Biochemist: The target is a DUF768 domain-containing protein from Bradyrhizobium: MSTKVREFIDFWIENSIHAFDRIGAGGASQDVAELARRCIQMARDQGISERAINAEIGNLAEYIARELAAANKAETTRRQHEKGGRSEG

The starting binder is a nanobody, numbered sequentially along its chain: EVQLVESGGGLVQPGRSLTLSCAASGSGFSLYAMGWYRQAPGKQRELVAAIGRVHTAYADSVKGRFTISRDNAKNSIYLQMNSLRPEDTALYYCARIDFDYDYYIYWGQGTQVTVSS

This is the structural model for those sequences.
């Protein structure tokens, strides 16, 4: 059972956090501070406060950083499997 | 440029159902978040429902009554609206939501939904 805040965060992460090769037009970036600012702005437009976000997930910037790292790691792993199927571990 | 064409609006009695459709032009449809917004007279435009590749989100006022879905093969999204109430009366807009800036939104022309006896 998801809260309104959790539902918003899951949706925002899915659509905003991309592996390395997804950079927005006009210089938009995957910089954590910028991503956090955009998340807060969209949340506010949905009636969700930054305080409510922090209560649900803790520090937003740290949360975004973990999600970005996870997306990049997943993409790196996928590319390694695609190239040769195996790496020296 | 994306074009969004809504259909399915109309006049319905309270308690009835209605399905809105939106066809989007352009490539890469399956990569983009899509949504339905609505604007009642004298009110601000509000998000009704959004759909990404995996997750959906709903306004509290419609949760349990409205369902958003997508058909990537038809470059389309739908809004199934059940148990309609007079307060659902609004101009409904299909939207493509780009999260890369201050979540820039591409809007359709809107389709009117009127819920009245």
């Amino acid at each position: 059972m998801s809260t309104k805040v959790r539902e918003f965060i899951d949706f925002w992460i899915e659509n905003s956090i991309h592996a390395f090769d997804r950079i927005g037009a006009g210089g938009a970036s995957q910089d954590v501070a910028e991503l956090a600012r955009r998340c807060i702005q969209m949340a506010r437009d949905q009636g969700i406060s930054e305080r409510a976000i922090n209560a649900e997930i803790g520090n937003l910037a740290e949360y975004i950083a973990r999600e970005l790292a996870a997306a990049n790691k997943a993409e790196t792993t996928r590319r390694q499997h695609e190239k040769g199927g195996r790496s020296e571990g | 440029e994306v074009q969004l064409v809504e259909s399915g609006g109309g006049l319905v009695q309270p308690g009835r159902s209605l399905t809105l459709s939106c066809a989007a032009s352009g490539s890469g449809f399956s990569l983009y978040a899509m949504g339905w917004y609505r604007q009642a007279p004298g009110k601000q435009r509000e998000l009704v429902a959004a759909i990404g590749r995996v997750h959906t989100a709903y306004a509290d006022s419609v949760k349990g009554r409205f369902t958003i879905s997508r058909d990537n093969a038809k470059n389309s999204i739908y809004l199934q609206m059940n148990s309609l109430r007079p307060e659902d009366t609004a101009l409904y807009y299909c939207a493509r939501i780009d999260f890369d800036y201050d979540y820039y939104i591409y809007w359709g022309q809107g389709t009117q939904v009127t819920v009245s006896s």

How does it sit?

Structural biologist: Mostly against helices. CDR2 lies along the target's Glu7, Phe11 and Glu14, while CDR3 sets Phe99 against target Phe11, Trp12, Asn15 and Met42 and reaches the loop around Ala28. None of these binders has been made or assayed, so structures and outcomes alike are predictions.

Biochemist: What does the first step, Ala33→Asp/Ala57→Gly/Tyr58→His/Tyr103→Phe, do?

Structural biologist: Predicted affinity is lower, so the start remains the running best. No reliable pose emerges, but Asp33 may put a charge against target Phe11, and Phe103 lacks the hydroxyl to hydrogen-bond with target Asp45.

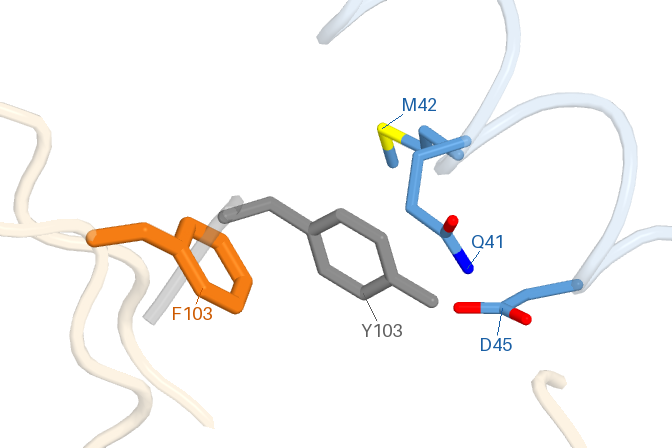
Tyr103→Phe laid onto the earlier pose near target Gln41, Met42 and Asp45, with the old side chain gray, the new orange and target residues blue. Dashes in these pictures mark polar contacts in a single prediction; the text counts only contacts that most of the models share.

Biochemist: And Ala57→Phe/Phe99→Leu/Asp100→Pro?

Structural biologist: Predicted affinity is much higher, making this the running best. Ala57 touched target Glu7 and Phe11; the ring also reaches Lys4, Phe8 and Gln46, plausibly filling a partly aromatic hollow. Leu99 retains target Phe11, Asn15 and Met42, and Pro100 preserves a backbone hydrogen bond to target Arg38. The mutations' contributions cannot be separated.

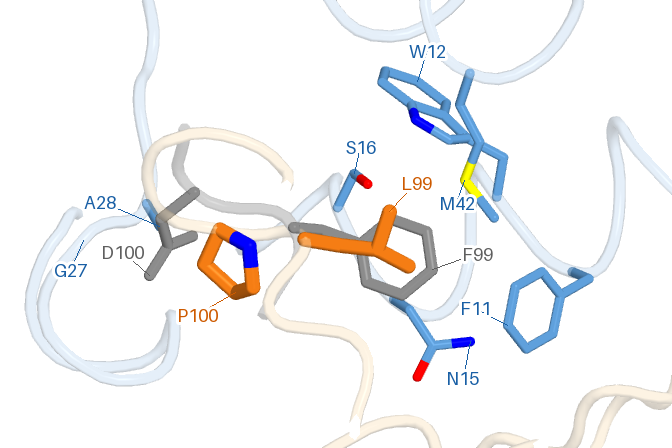
Phe99→Leu/Asp100→Pro beside target Phe11, Asn15, Ala28 and Met42.

Biochemist: What about Gly52→Lys/Arg53→Lys/Val54→Tyr?

Structural biologist: By the model, it is far less likely to bind, and its placement is uncertain. Gly52 lies close to target Phe11, Glu14 and Asn15, where a lysine may not fit.

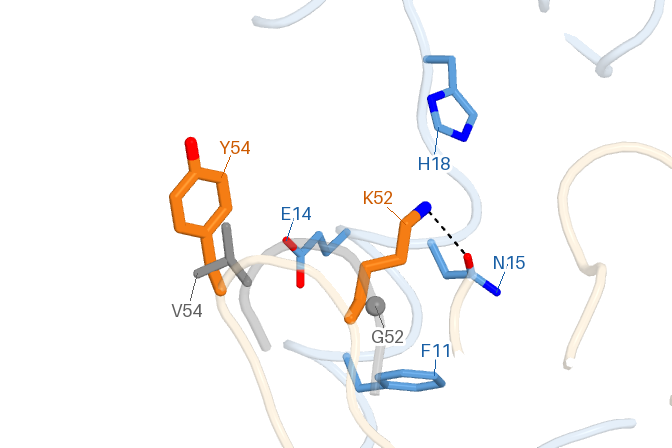
Gly52→Lys/Val54→Tyr near target Phe11, Glu14, Asn15 and His18.

Biochemist: How does Arg53→Lys/Val54→Lys/Ile97→Leu/Leu99→Phe fare?

Structural biologist: It is predicted to be advantageous and is carried forward. Both lysines keep backbone hydrogen bonds to target Glu14. Ile97 only grazed target Met42, whereas Leu97 rests against Phe11, perhaps covering that ring better. Phe99 trades target Phe11 and Asn15 for Ser16 and a backbone bond to Arg38, while Pro100's backbone bond moves to target Ser29.

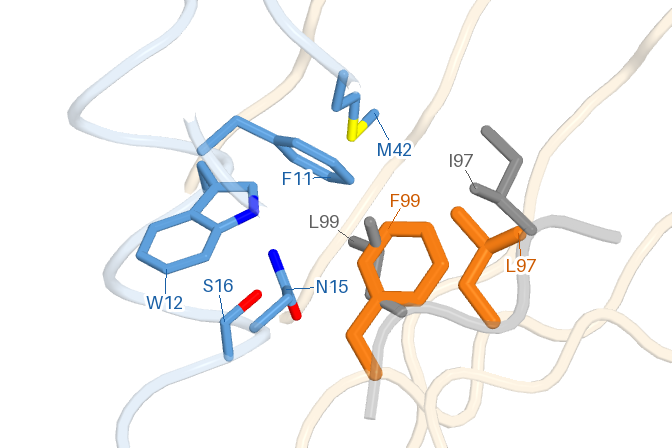
Ile97→Leu/Leu99→Phe beside target Phe11, Ser16 and Met42.

Biochemist: Then Phe99→Leu/Tyr101→Ser/Tyr104→Pro/Ile105→Asp?

Structural biologist: Predicted affinity is higher, and this becomes the running best. Leu99 recovers target Phe11 and Asn15 and adds a backbone bond to His18. Ser101 gives up the tyrosine's contacts with target Gly27 and Ala28, but Pro100 settles against target Leu35 and Arg38, and the binder's Asp102 forms a salt bridge with that arginine. Pro104 and Asp105 make little or no contact, so the gain may reflect how the whole loop sits.

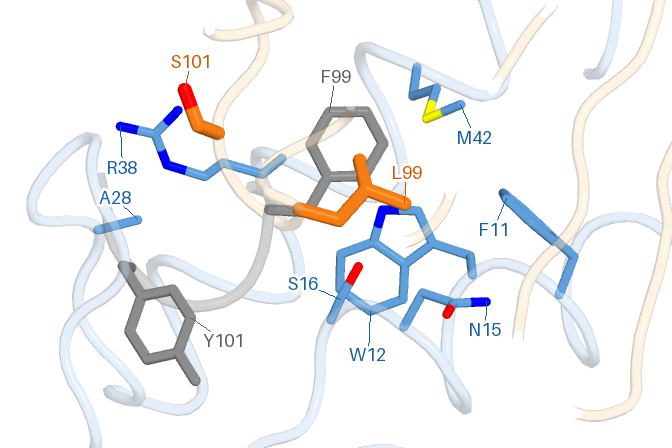
Phe99→Leu/Tyr101→Ser near target Phe11, Asn15, Ala28 and Arg38.

Biochemist: What comes of Gly52→Asn/Thr56→Asn/Phe57→Val/Asp102→Glu?

Structural biologist: It is predicted to be very damaging, with no dependable pose. Valine probably cannot span the target surface from Lys4 to Gln46 as Phe57 does, and Asn52 may crowd the helix.

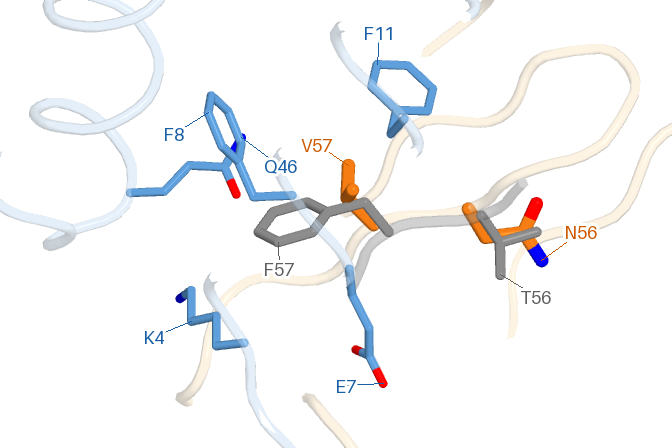
Thr56→Asn/Phe57→Val near target Glu7, Phe8, Phe11 and Gln46.

Biochemist: And Leu31→Lys/Lys54→Val/Leu97→Ile/Pro100→Phe?

Structural biologist: Binding is less likely, by the model. Pro100 nestled among target Trp12, Ser16, Ala28, Leu35 and Arg38; phenylalanine lies instead toward His18, Ile23 and Gly27. Ile97 only brushes target Phe11, and Leu99 loses it too, so new loop contacts seem a poor exchange for helical ones.

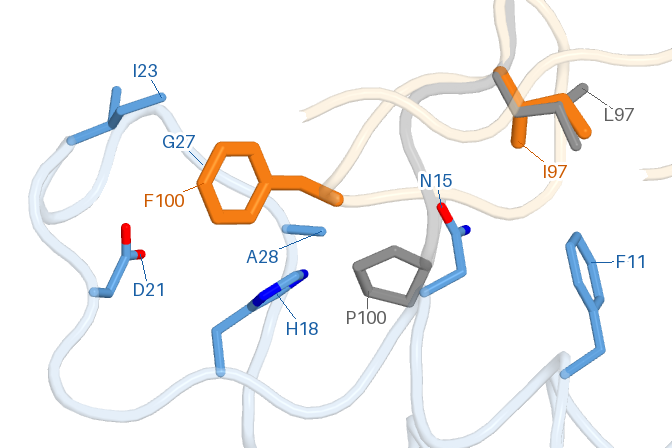
Leu97→Ile/Pro100→Phe near target Phe11, His18 and Ile23, with the old binder laid onto the new pose.

Biochemist: What does Gly52→Ala/Asp98→Pro/Asp105→Glu give?

Structural biologist: Lower predicted affinity. Ala52 sits more firmly on target Phe11 and Glu14, but Pro98 exchanges the aspartate's hydrogen bond to target Gly26 for a backbone bond to Asn15. Leu99 loses target Phe11, Ser16 and His18, suggesting a disturbed CDR3.

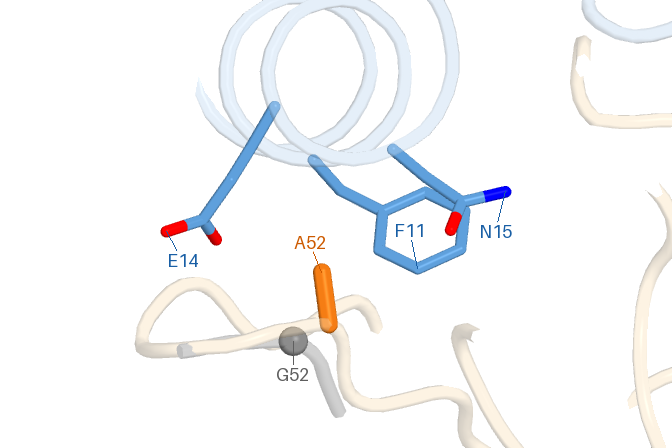
Gly52→Ala beside target Phe11, Glu14 and Asn15.

Biochemist: How about Leu97→Ile/Leu99→Phe/Pro100→Arg/Pro104→Tyr?

Structural biologist: Predicted affinity falls sharply. Phe99 still fits against the helices, but Ile97 leaves target Phe11, Arg100 loses the proline's nonpolar contacts, and Asp102's salt bridge disappears. A positive charge near target Arg38 may add to the cost.

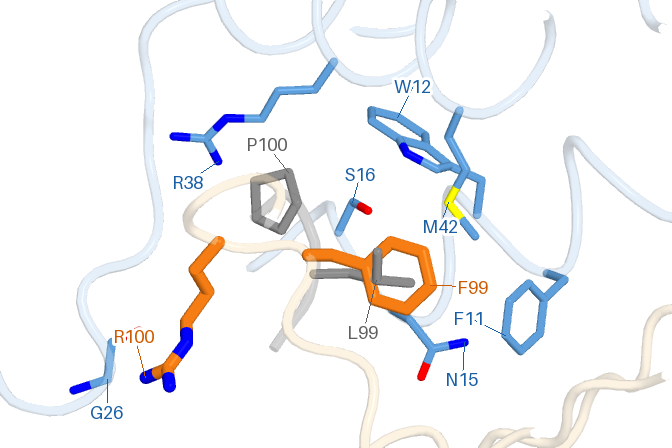
Leu99→Phe/Pro100→Arg near target Phe11, Gly26, Arg38 and Met42.

Biochemist: And Leu99→Phe/Pro100→Asp/Asp105→Val?

Structural biologist: This is far less likely to bind, by the model. Asp100 makes only a hydrogen bond to target His18, and Asp102 again parts from target Arg38. Since either charge at 100 accompanies a loss, the missing proline looks a likelier cause than charge.

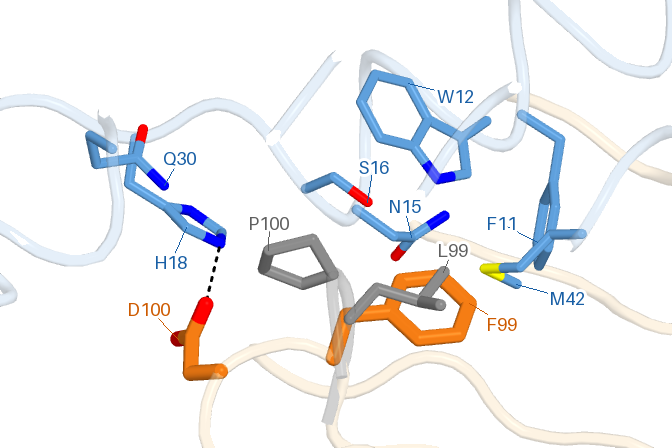
Leu99→Phe/Pro100→Asp near target Phe11, Ser16, His18 and Met42.

Biochemist: What happens with His55→Leu/Phe57→Trp/Asp98→Asn/Leu99→Tyr?

Structural biologist: The step is predicted to be strongly damaging. Leu55 keeps the histidine's contacts, and Trp57 even adds target Ile48 and a hydrogen bond to Gln46. However, Asn98 releases the target loop, and Tyr99 abandons target Phe11 and Met42 for His18, Ala25 and Ala28. Its hydroxyl may suit the nonpolar site poorly.

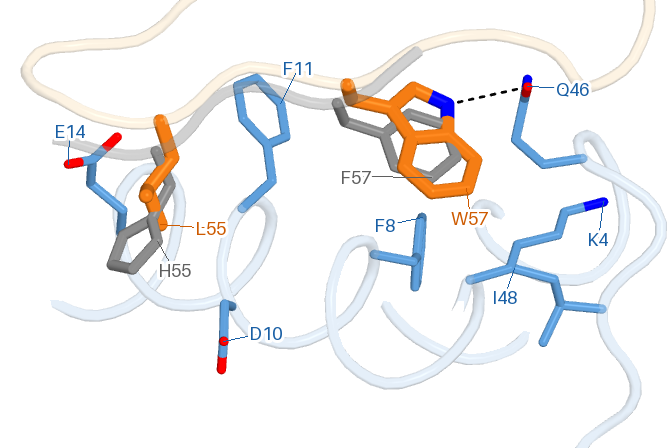
His55→Leu/Phe57→Trp beside target Phe11, Glu14, Gln46 and Ile48.

Biochemist: And Gly52→Thr/Pro100→Leu/Asp102→Lys?

Structural biologist: Predicted affinity is much lower. Thr52 gains a hydrogen bond to target Glu14, but Leu100 misses target Trp12 and Leu35, and Leu99 slips off Phe11. With its charge reversed, Lys102 cannot pair with target Arg38 and lies against Gln41.

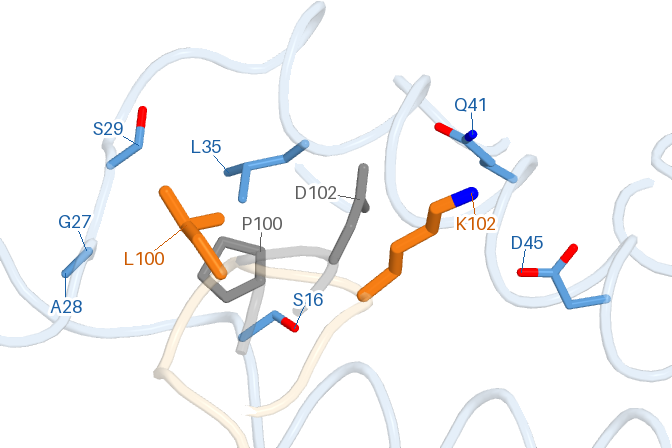
Pro100→Leu/Asp102→Lys near target Ala28, Leu35 and Gln41.

Biochemist: What of Ala33→Tyr/Gly52→Ala/Phe57→Met/Ser101→Thr?

Structural biologist: The model makes binding much less likely. Met57 loses target Lys4 and Gln46, and Tyr33 contacts target Glu14 in place of Phe11. The nanobody shifts, possibly pushed by the bulk at 33 and 52, and Leu99 also loses target Phe11.

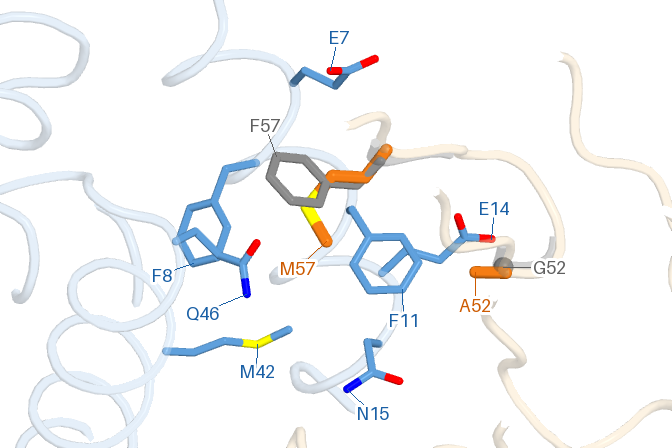
Gly52→Ala/Phe57→Met near target Phe8, Phe11, Glu14 and Gln46.

Biochemist: How does Leu97→Ile/Leu99→Phe/Pro100→Asp/Asp105→Val compare?

Structural biologist: Its predicted affinity is far below the running best's. Of the proline's target partners, Asp100 keeps only Ala28. Ile97 merely skims target Phe11, and Asp102's salt bridge is lost. Phe99's broad contact apparently cannot compensate.

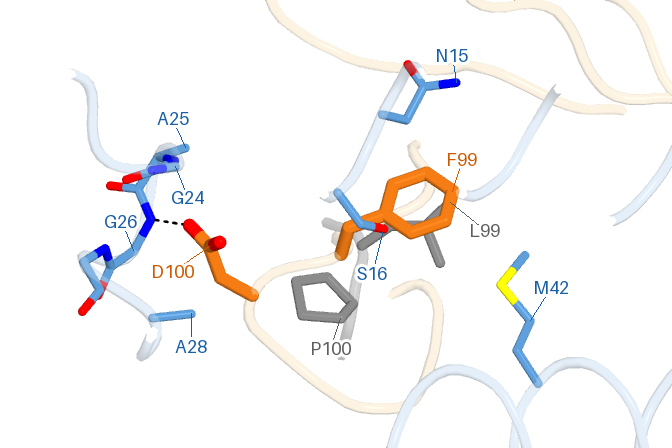
Leu99→Phe/Pro100→Asp near target Ser16, Ala28 and Met42, with the old binder laid onto the new pose.

Biochemist: And Lys53→Ser/His55→Arg/Phe57→Tyr?

Structural biologist: It is predicted to be severely damaging, which the contacts don't explain. Ser53 adds a hydrogen bond to target Glu14, Arg55 adds a salt bridge to target Asp10, and Tyr57 keeps the phenylalanine's partners.

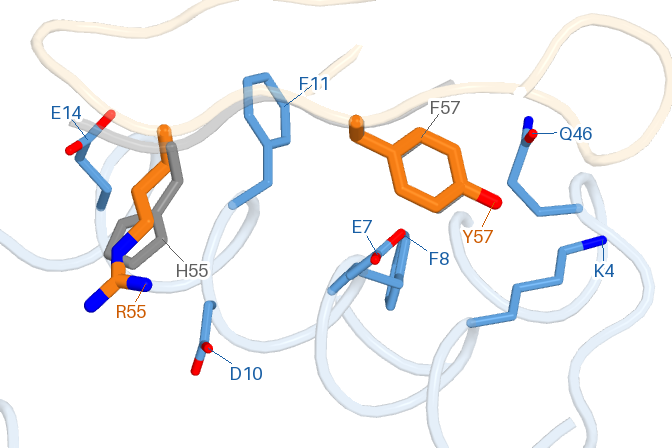
His55→Arg/Phe57→Tyr beside target Phe8, Asp10, Phe11 and Glu14.

Biochemist: What does Leu99→Phe/Pro100→Arg/Tyr103→Glu/Asp105→Val do?

Structural biologist: It lowers predicted affinity greatly. Arg100 leaves the proline's site for target His18 and Ala25, Phe99 lacks the backbone bond to His18, and Leu97 loses target Phe11. Position 103 has no lasting contact before or after.

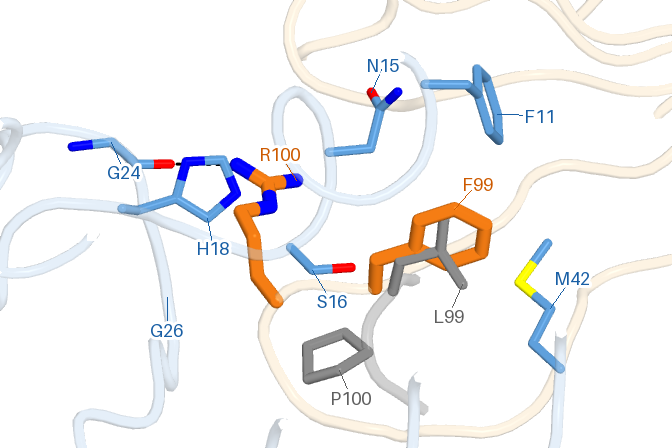
Leu99→Phe/Pro100→Arg near target Phe11, His18 and Met42, with the old binder laid onto the new pose.

Biochemist: And Lys54→His/Pro100→Met/Ser101→Tyr/Asp105→Lys?

Structural biologist: By the model, binding is far less likely. His54 engages target Glu14 more closely and Tyr101 reaches target Gly27, but Met100 misses target Trp12 and Leu35, and Leu97 comes off Phe11. A flexible chain may be a poor substitute for proline's compact ring.

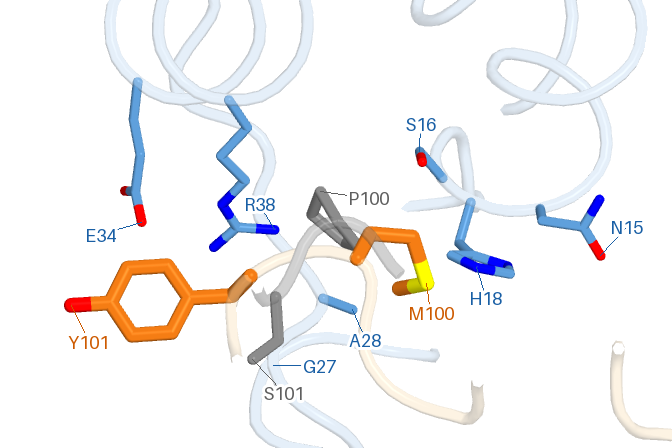
Pro100→Met/Ser101→Tyr near target Ser16, Gly27, Ala28 and Arg38.

Biochemist: How about Ala33→Ser/Gly52→Glu/Arg96→Asn/Leu97→Ile?

Structural biologist: Predicted affinity drops steeply, and no trustworthy pose remains. Three of these positions border target Phe11, and Glu52 could be both cramped and repelled by target Glu14.

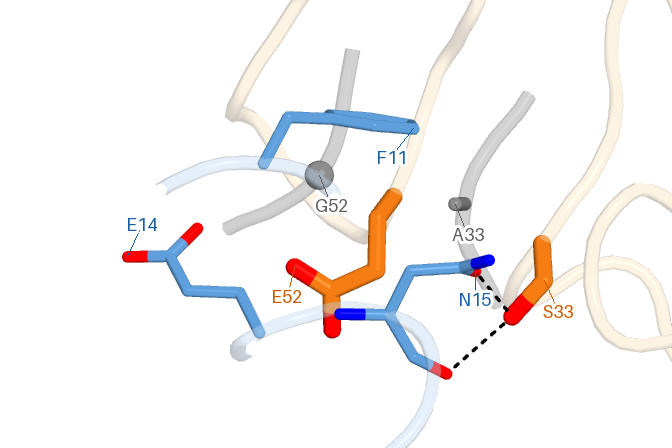
Ala33→Ser/Gly52→Glu near target Phe11, Glu14 and Asn15.

Biochemist: And Phe57→Leu/Arg96→Ile/Asp98→Leu/Leu99→Val?

Structural biologist: That is predicted to be highly damaging. Leu57 retains only target Phe8 and Phe11, Val99 loses Phe11 and Met42, and Leu98 cannot make the aspartate's bond to target Gly26. The binder moves, taking Asp102 from target Arg38 toward the like-charged Asp45.

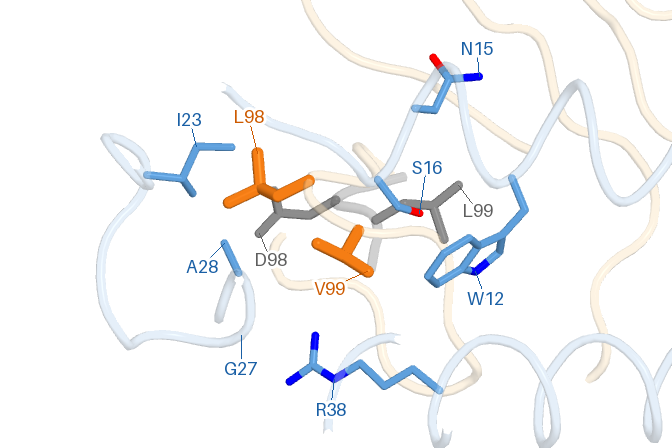
Asp98→Leu/Leu99→Val near target Ser16, Ile23 and Ala28.

Biochemist: Which design is best overall?

Structural biologist: The one from the fifth step, with predicted affinity far above the start. It carries Arg53→Lys/Val54→Lys/Ala57→Phe/Ile97→Leu/Phe99→Leu/Asp100→Pro/Tyr101→Ser/Tyr104→Pro/Ile105→Asp and reads: EVQLVESGGGLVQPGRSLTLSCAASGSGFSLYAMGWYRQAPGKQRELVAAIGKKHTFYADSVKGRFTISRDNAKNSIYLQMNSLRPEDTALYYCARLDLPSDYPDYWGQGTQVTVSS

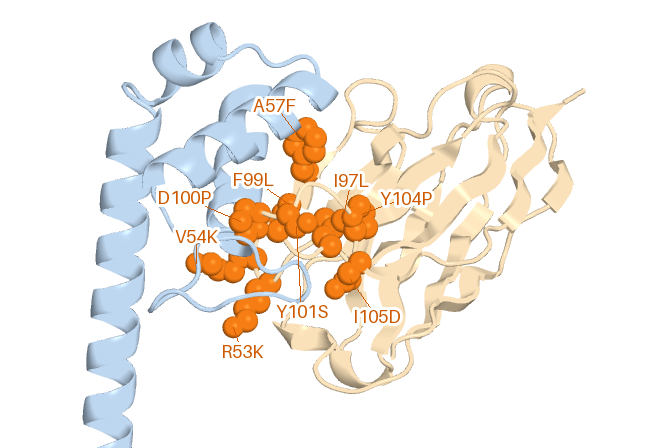
The final complex, with the target pale blue, the binder pale orange and side chains that differ from the start as orange spheres.

Biochemist: So what does this target want from a binder?

Structural biologist: The mutations came in groups, so individual preferences are inferred. The predictions favor surrounding target Phe11 with the binder's small Ala33 and Ala50, its His55, and nonpolar Phe57, Leu97 and Leu99, although phenylalanine at 99 also appears in one improvement. They favor compact Pro100 against target Trp12, Leu35 and Arg38. Around that core, the binder's backbone at 53 to 55 bonds to target Glu14 and Asp98 bonds to the backbone of target Gly26, while binder Asp60, Lys63 and Asp102 pair with target Lys4, Glu7 and Arg38, respectively.

They argue against adding a side chain at 52, or replacing Phe57, Asp98, Pro100 or Asp102, since every step doing so lowers predicted affinity. Extra polar or loop contacts do not appear to repay losing the fit around target Phe11 and Arg38.